# Designing a minibinder for a phage head completion protein

The target is a phage head completion protein from Synergistales, possibly just one domain of it.

Target sequence: MRSTTTSIGDLRSRVIISRSERTPDGMGGWSIVPLELAVLWASVRVPSFENGVIAGGEVEIRTHIVRVRQTDITMSVQINDIVTWRGFKLVVKACRPLGREWVDFDCRLEAPE

Starting minibinder: SAAEAMRRIARKYREGGIAAYPEVMRDIRRLLETLPDSPRLFPRLQRLFQSIRRRYLEARRAQ

Co-folded model of the target and the binder:
């Protein structure tokens, strides 16, 4: 059964949201490192239906939906930001505000190397 | 305990500054995964995280 209603008690997972940035390495080069944006309560679930199709006909794989409270910080999350959940990296592919209370991040689980 | 782990994380950043930031954030991630369900602990970890992040960004900008 699919639930479209969320209460505060349903946010029982803990996540860190981060963004990759270029950082000078002190030797004239750059490294790509995460910069942590927030530590949040969330719910993390697997969607009931298949992934979206993007322009050009490619299938965009979305494996997880992360729901958080709607705040200035969570509204500032961008596509390709990383949600770290239980050691997994979930790449944000869409940000969907739900009314004034929640934001859903549609994510793809980052494949291991 | 979780409170002891948070104190150790704060000390590690205080002593190591910018150089300690990656290790400190790994420690925070690890602690977050094992944190007991407590109304005081999660907000305390959030405050610790924000404090360290703010200090890191300020220090990084001053370099």
């Amino acid at each position: 059964m699919r639930s479209t209603t969320t209460s505060i008690g349903d946010l029982r997972s803990r996540v860190i949201i981060s963004r990759s940035e270029r950082t000078p390495d002190g030797m004239g080069g750059w490294s790509i490192v995460p910069l942590e944006l927030a530590v949040l309560w969330a719910s993390v679930r697997v969607p009931s239906f298949e992934n979206g199709v993007i322009a050009g006909g490619e299938v965009e794989i979305r494996t997880h939906i992360v729901r958080v409270r709607q705040t200035d910080i969570t509204m500032s999350v961008q596509i390709n930001d990383i949600v770290t959940w239980r050691g997994f990296k979930l790449v944000v592919k869409a940000c969907r505000p739900l009314g004034r209370e929640w934001v859903d991040f549609d994510c793809r689980l980052e494949a291991p190397e | 305990s979780a409170a002891e782990a948070m104190r150790r994380i704060a000390r590690k950043y205080r002593e190591g500054g910018i150089a300690a930031y990656p290790e400190v954030m790994r420690d925070i991630r690890r602690l977050l995964e094992t944190l007991p369900d407590s109304p005081r602990l999660f907000p305390r970890l959030q405050r610790l995280f924000q404090s360290i992040r703010r200090r890191y960004l300020e220090a990084r900008r001053a370099q």

All structures and binding effects here are model predictions, and experiments might show otherwise.

## Leu35Ile + Pro36Ser + Phe42Trp + Gln46Asn

What comes of these swaps in the binder's loop and third helix? The variant is a far poorer predicted binder, with no reliable pose. In the starting design, the backbones of binder Leu35 and Pro36 hydrogen-bond to target Arg14, while Phe42 and Gln46 meet the target's Val39 strand. The swaps disturb both areas, so none can be singled out.

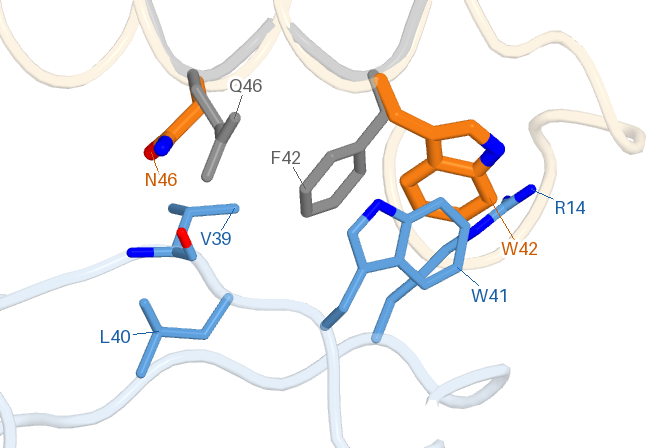
Phe42Trp and Gln46Asn on the earlier pose, with old side chains gray, new ones orange, and target Arg14, Val39, Leu40 and Trp41 blue. Throughout, dashed lines are the polar contacts of just the one model drawn; only those that persist from model to model count as bonds in the text.

## Phe42Met + Gln46Phe

What if only the two helix positions change? This is expected to hurt badly, and no convincing complex forms. Binder Phe42 lies against target Arg14, Val39, Leu40 and Trp41, and methionine lacks its flat ring. Gln46 hydrogen-bonds to the target's Val39 backbone, which a phenylalanine side chain cannot do. Either loss could matter.

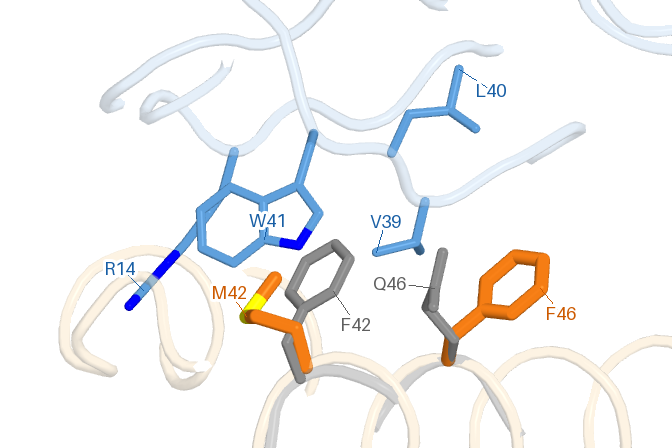
Phe42Met and Gln46Phe on the earlier pose, near target Arg14 and Val39.

## Met6Ile + Gln46His + Arg53Gln + Glu58Arg

How do swaps in the first and third helices fare? They are computed to be strongly unfavorable, leaving the binder's placement uncertain. Binder Met6 and Glu58 have no lasting target contact, but Gln46 and Arg53 hydrogen-bond to the target backbone at Val39 and Glu36. Their replacements are polar too, but may lack the right reach or geometry.

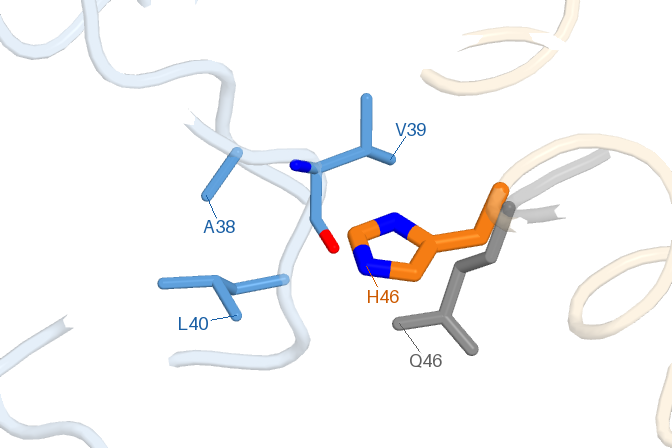
Gln46His on the earlier pose, beside target Ala38, Val39 and Leu40.

## Pro36Thr + Phe49Lys

What about threonine in the loop and lysine in the third helix? A much weaker binder is expected, without a settled pose. Binder Phe49 covers the target strand from Glu36 to Val39, a largely nonpolar patch that probably suits a charged lysine poorly. Losing proline may also loosen the loop beside target Arg14.

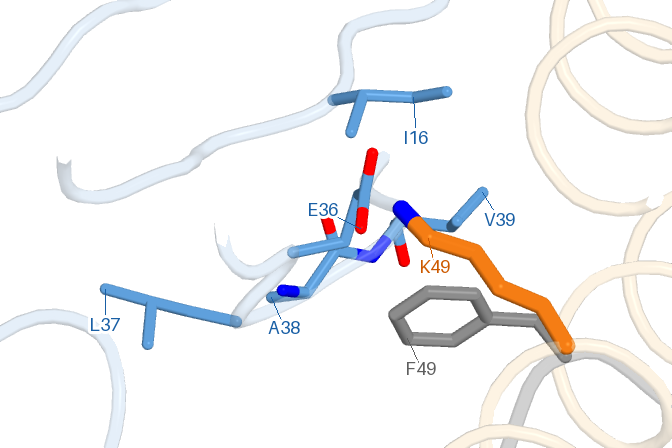
Pro36Thr's companion swap, Phe49Lys, on the earlier pose near target Glu36 to Val39.

## Leu32Phe + Leu35Phe

Can two leucines become phenylalanines? The pair is expected to hurt greatly, and the model cannot dock it reliably. Both binder leucines touch target Arg14 and hydrogen-bond to it through their backbones, and Leu32 also touches target Ile16 and Val39. Bulkier rings may crowd this close approach.

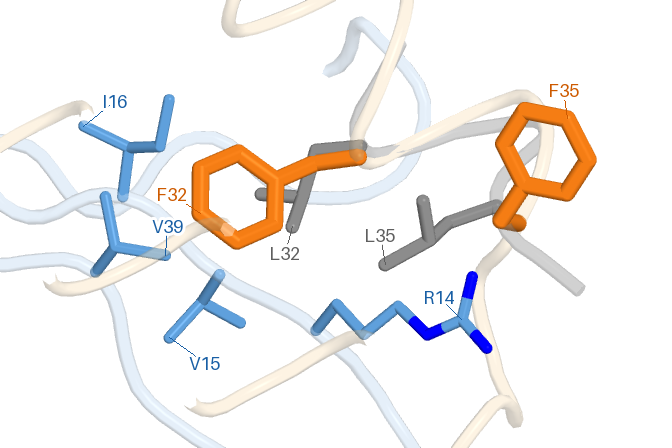
Leu32Phe and Leu35Phe on the earlier pose, near target Arg14, Ile16 and Val39.

## Phe42Ile + Arg53Leu

How do two aliphatic residues fare in the third helix? They make a far poorer predicted binder with no dependable pose. Isoleucine offers less surface than binder Phe42 around target Trp41, and leucine cannot replace Arg53's hydrogen bond to the target's Glu36 backbone.

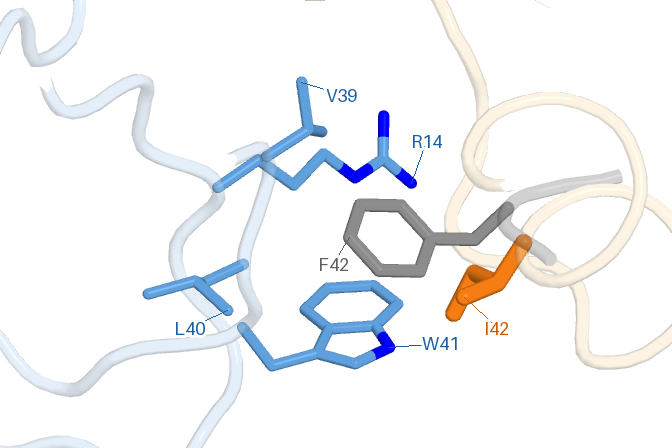
Phe42Ile on the earlier pose, near target Arg14, Val39 and Trp41.

## Ala3Arg + Pro22Arg

What do arginines in the first and second helices do? They are computed to be favorable, and this variant becomes the running best. Binder Pro22 had no lasting target contact. Arg22 rests on target Pro34, hydrogen-bonds to its backbone and forms a salt bridge with target Glu36. Arg3, like the alanine before it, stays off the interface, so Arg22 is the likelier contributor, though it is not tested alone.

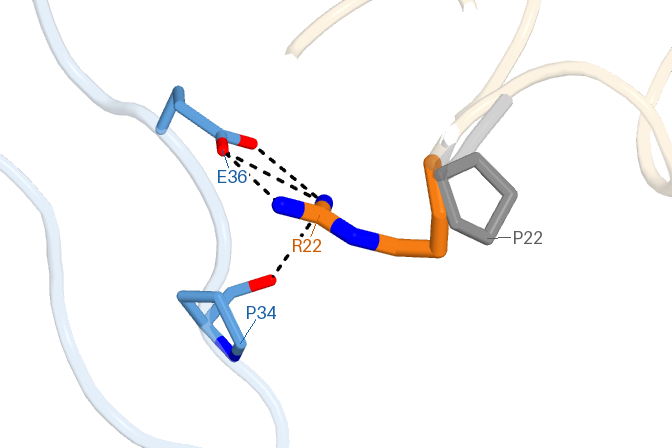
Pro22Arg with target Pro34 and Glu36.

## Arg29Tyr + Leu35Met

What follows from tyrosine in the second helix and methionine in the loop? The variant is expected to be much weaker than the running best, and its pose is unresolved. Binder Arg29 had touched target Ile16, and Leu35's backbone had bonded to target Arg14. The new residues could in principle do both, so the contacts don't explain this result.

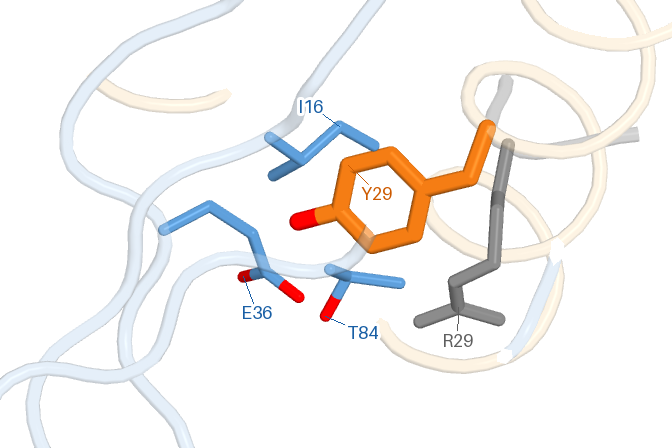
Arg29Tyr on the earlier pose, near target Ile16, Glu36 and Thr84.

## Leu32Val + Leu35Met

And if that methionine is paired with valine at position 32? This is a better predicted binder, and both swaps carry forward. Binder Val32 still touches target Arg14 and Ile16, but gives up leucine's contact with target Val39. Both positions keep their backbone hydrogen bonds to target Arg14. No new contact accounts for the gain, though the smaller valine may ease the fit.

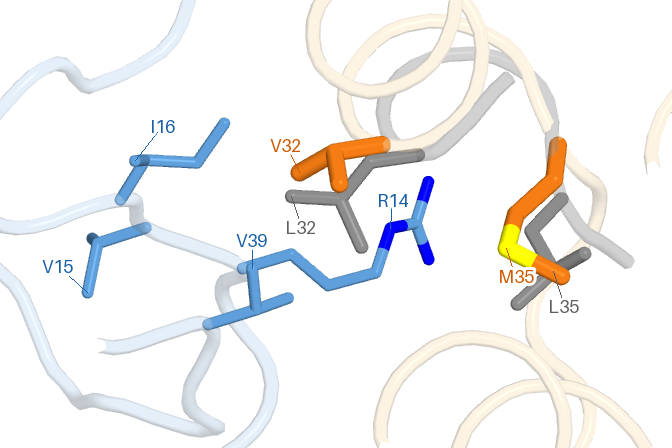
Leu32Val and Leu35Met with target Arg14, Ile16 and Val39.

## Ala19Pro + Arg30Phe

Do these second-helix swaps matter? They are computed to be about neutral and are not kept. Neither binder position holds a contact with the target before or after, which may be why such different side chains are tolerated.

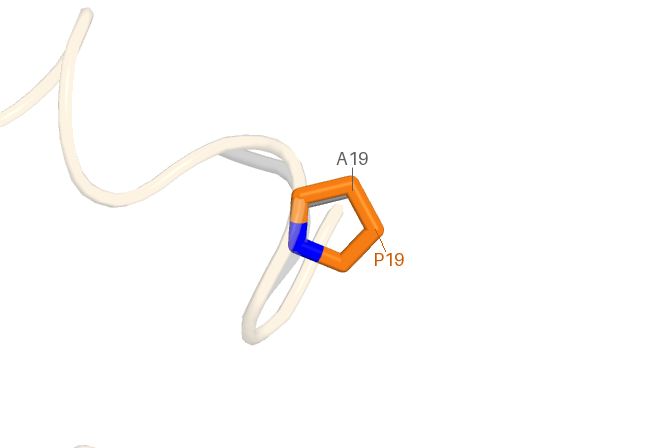
Ala19Pro, with no target residue close enough to draw.

## Glu33Arg + Phe42Tyr + Phe49His + Tyr56Phe

What does a charge reversal plus three ring exchanges bring? It is expected to hurt severely, and no clear pose emerges. Binder Glu33 lies against target Arg86 and hydrogen-bonds to the target's Gly87 backbone, so an arginine here may be repelled. Tyr42 and His49 also add polarity to packing positions. Binder Tyr56 had only grazed target Leu35.

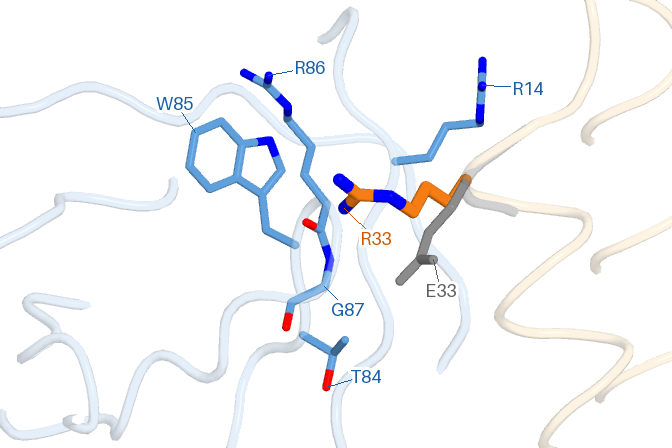
Glu33Arg on the earlier pose, near target Arg86 and Gly87.

## Arg29Tyr + Arg40Glu + Pro43Ala + Arg44Glu

How does Tyr29 fare alongside three swaps in the third helix? The variant is expected to be a stronger binder and becomes the running best. Where binder Arg29 touched just Ile16 on the target, tyrosine also reaches Thr84 and Glu36, hydrogen-bonding to the latter. The other swapped positions stay off the interface. In the binder's loop, Pro36 regains a backbone hydrogen bond to target Arg14, while Asp37 loses a salt bridge to it.

Tyrosine's ring and hydroxyl plausibly suit this mixed surface, but the credit is shared. Tyr29 and Met35 fared badly together earlier, so their effect appears to depend on the surrounding sequence.

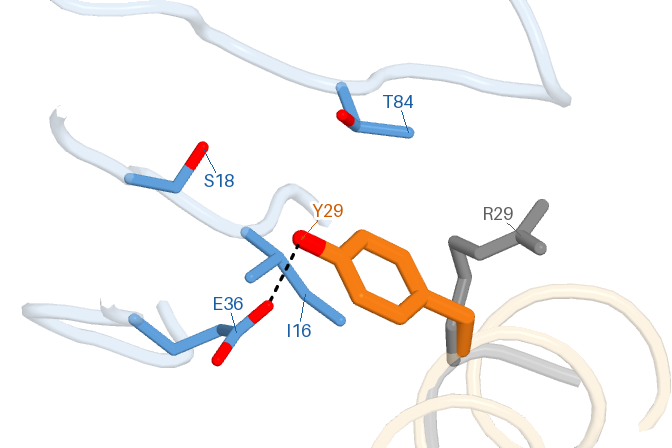
Arg29Tyr with target Ile16, Glu36 and Thr84.

## Arg22His + Val32Leu + Asp37Glu + Arg53Leu

What if leucine returns to position 32 with these other swaps? The set is computed to be highly unfavorable, with no trustworthy pose. Histidine is unlikely to sustain binder Arg22's salt bridge with target Glu36, and Leu53 cannot make Arg53's hydrogen bond. The longer Glu37 may also upset Asp37's salt bridge with target Arg12. Leu32 was compatible with a pose in earlier designs.

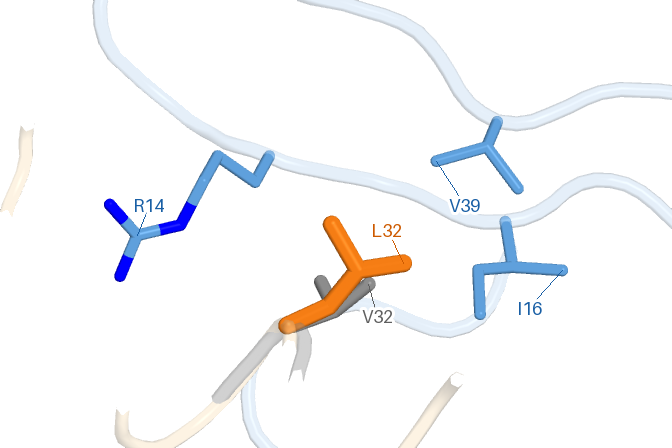
Val32Leu on the earlier pose, near target Arg14, Ile16 and Val39.

## Asp37Gly + Phe42Trp

How about glycine in the loop and a larger ring at position 42? This is a poorer predicted binder, although it keeps a pose. Binder Trp42 meets the same target residues as phenylalanine did. Gly37 loses the salt bridge to target Arg12 and only brushes target Arg14 and Trp41. The missing charge is a plausible cause, but tryptophan may contribute.

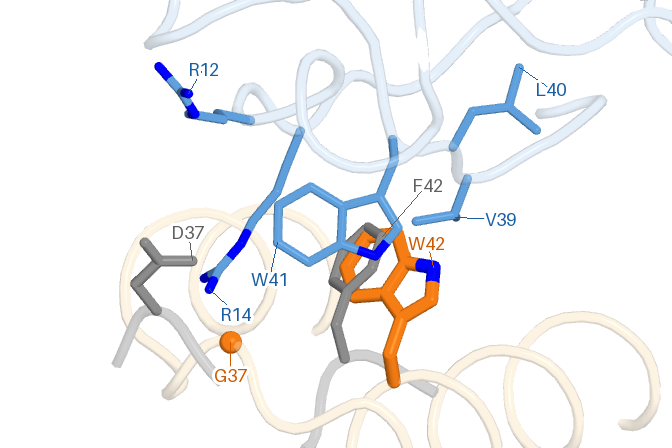
Asp37Gly and Phe42Trp with target Arg12, Arg14 and Trp41.

## Ser38Tyr + Phe42Leu

What happens when the loop gains a ring and the helix loses one? A far weaker binder is expected, with no reliable placement. Binder Ser38 just grazes target Trp41, where tyrosine may not fit, and Leu42 may cover the neighboring surface less well than phenylalanine.

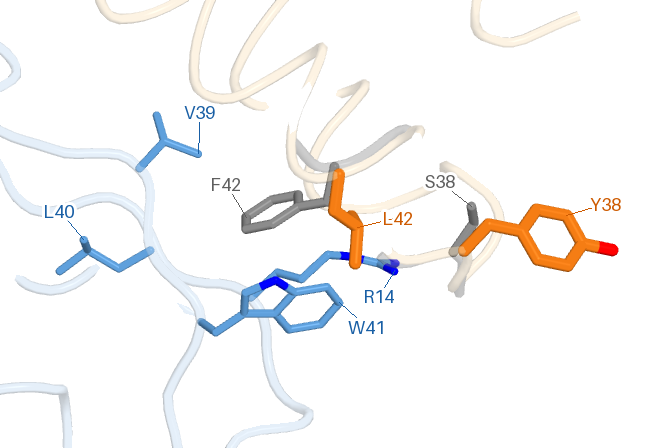
Ser38Tyr and Phe42Leu on the earlier pose, near target Arg14 and Trp41.

## Met35Phe + Pro36Thr + Asp37Glu + Gln46Met

Can three consecutive loop residues change along with Gln46? Doing so is expected to hurt greatly, and the pose becomes uncertain. This binder loop holds target Arg14 through its backbone and target Arg12 through Asp37, and both may depend on its shape. Methionine also cannot reproduce Gln46's hydrogen bond to the target's Val39 backbone.

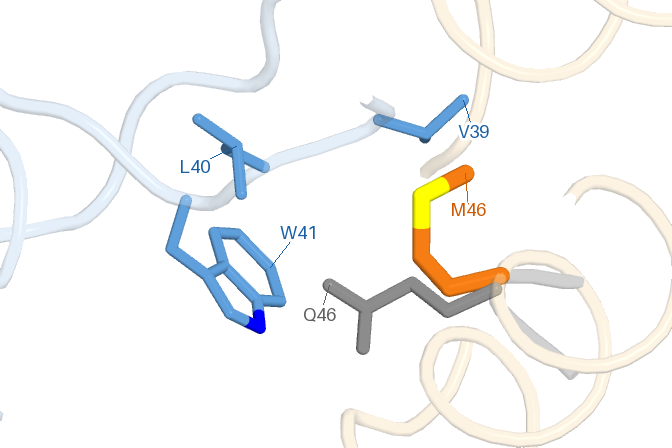
Gln46Met on the earlier pose, beside target Val39, Leu40 and Trp41.

## Arg22Ala + Val32Gly + Asp37Ala + Arg53Met

What is the effect of these smaller side chains? The result is a much poorer predicted binder that finds no settled pose. The swaps remove the groups that form salt bridges with target Glu36 and Arg12, bond to the target's Glu36 backbone and rest on target Ile16. Glycine may also destabilize the second helix.

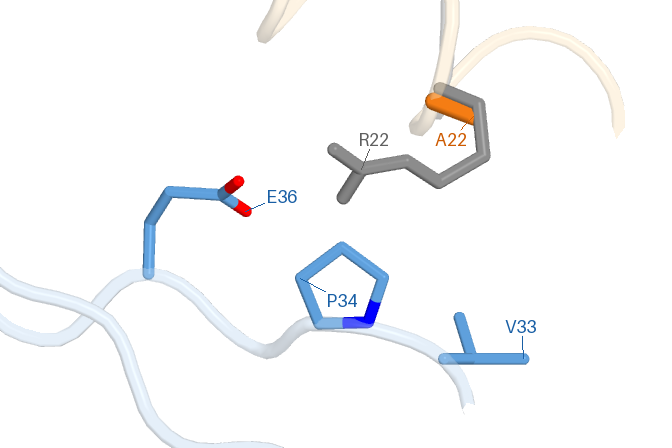
Arg22Ala on the earlier pose, near target Pro34 and Glu36.

## Arg22Ala + Phe49Leu

What if Ala22 is paired with leucine at position 49? This is computed to be very unfavorable, with no credible pose. The starting design docked without Arg22, which casts suspicion on the loss of binder Phe49's ring over target Glu36 to Val39, though the pair does not isolate it.

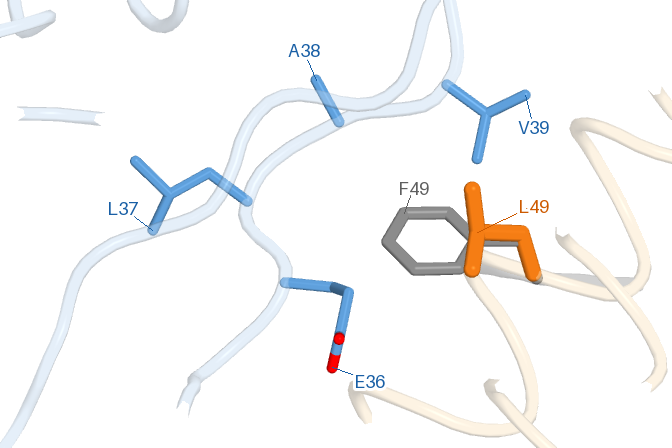
Phe49Leu on the earlier pose, along target Glu36 to Val39.

## Val24Ala + Gln50Glu

What do these swaps in the second and third helices change? Predicted binding stays about the same, and so does the running best. Binder position 24 is off the interface either way, and Glu50 loses only glutamine's faint touch on target Ile73.

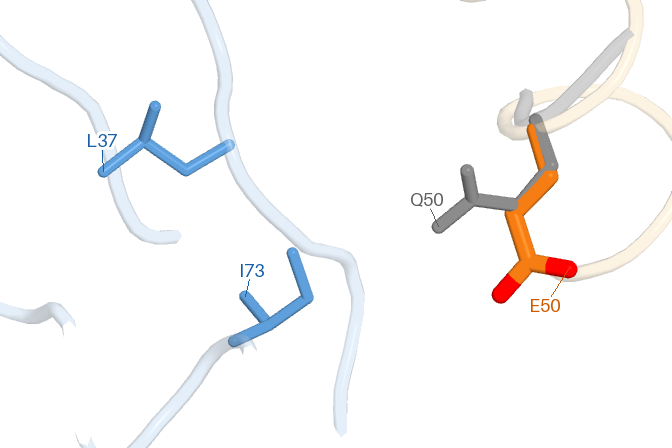
Gln50Glu near target Leu37 and Ile73.

## What the target wants from a binder

The best design carries Ala3Arg + Pro22Arg + Arg29Tyr + Leu32Val + Leu35Met + Arg40Glu + Pro43Ala + Arg44Glu. It is a far better predicted binder than the start, with a confidently modelled interface.

Final sequence: SAREAMRRIARKYREGGIAAYREVMRDIYRLVETMPDSPELFAELQRLFQSIRRRYLEARRAQ

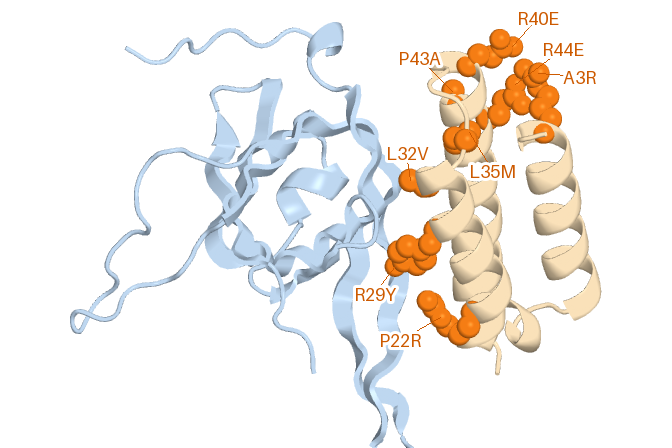
The final complex, with the target pale blue, the binder pale orange and side chains that differ from the start as orange spheres.

Every variant combines swaps, so individual preferences are inferences. Along the target strand from Glu36 to Trp41, the predictions favor phenylalanines at binder positions 42 and 49, with Gln46 and Arg53 hydrogen-bonding to the target backbone. Farther along that helix, binder Tyr56 and Leu57 cover target Leu35, and Arg60 pairs with target Glu21.

Around target Glu36, they favor the long, positive Arg22, the nonpolar Met25 and, in this sequence, Tyr29. Near target Arg14, they favor a compact Val32 and a Met35–Pro36 loop offering backbone hydrogen bonds. Acidic binder residues suit the nearby target arginines, with Asp37 at Arg12 and Glu33 at Arg86.

The predictions argue against replacing either phenylalanine, giving up the hydrogen bonds of Gln46 and Arg53, stripping away complementary charges, or crowding binder positions 32, 35 and 38 with rings.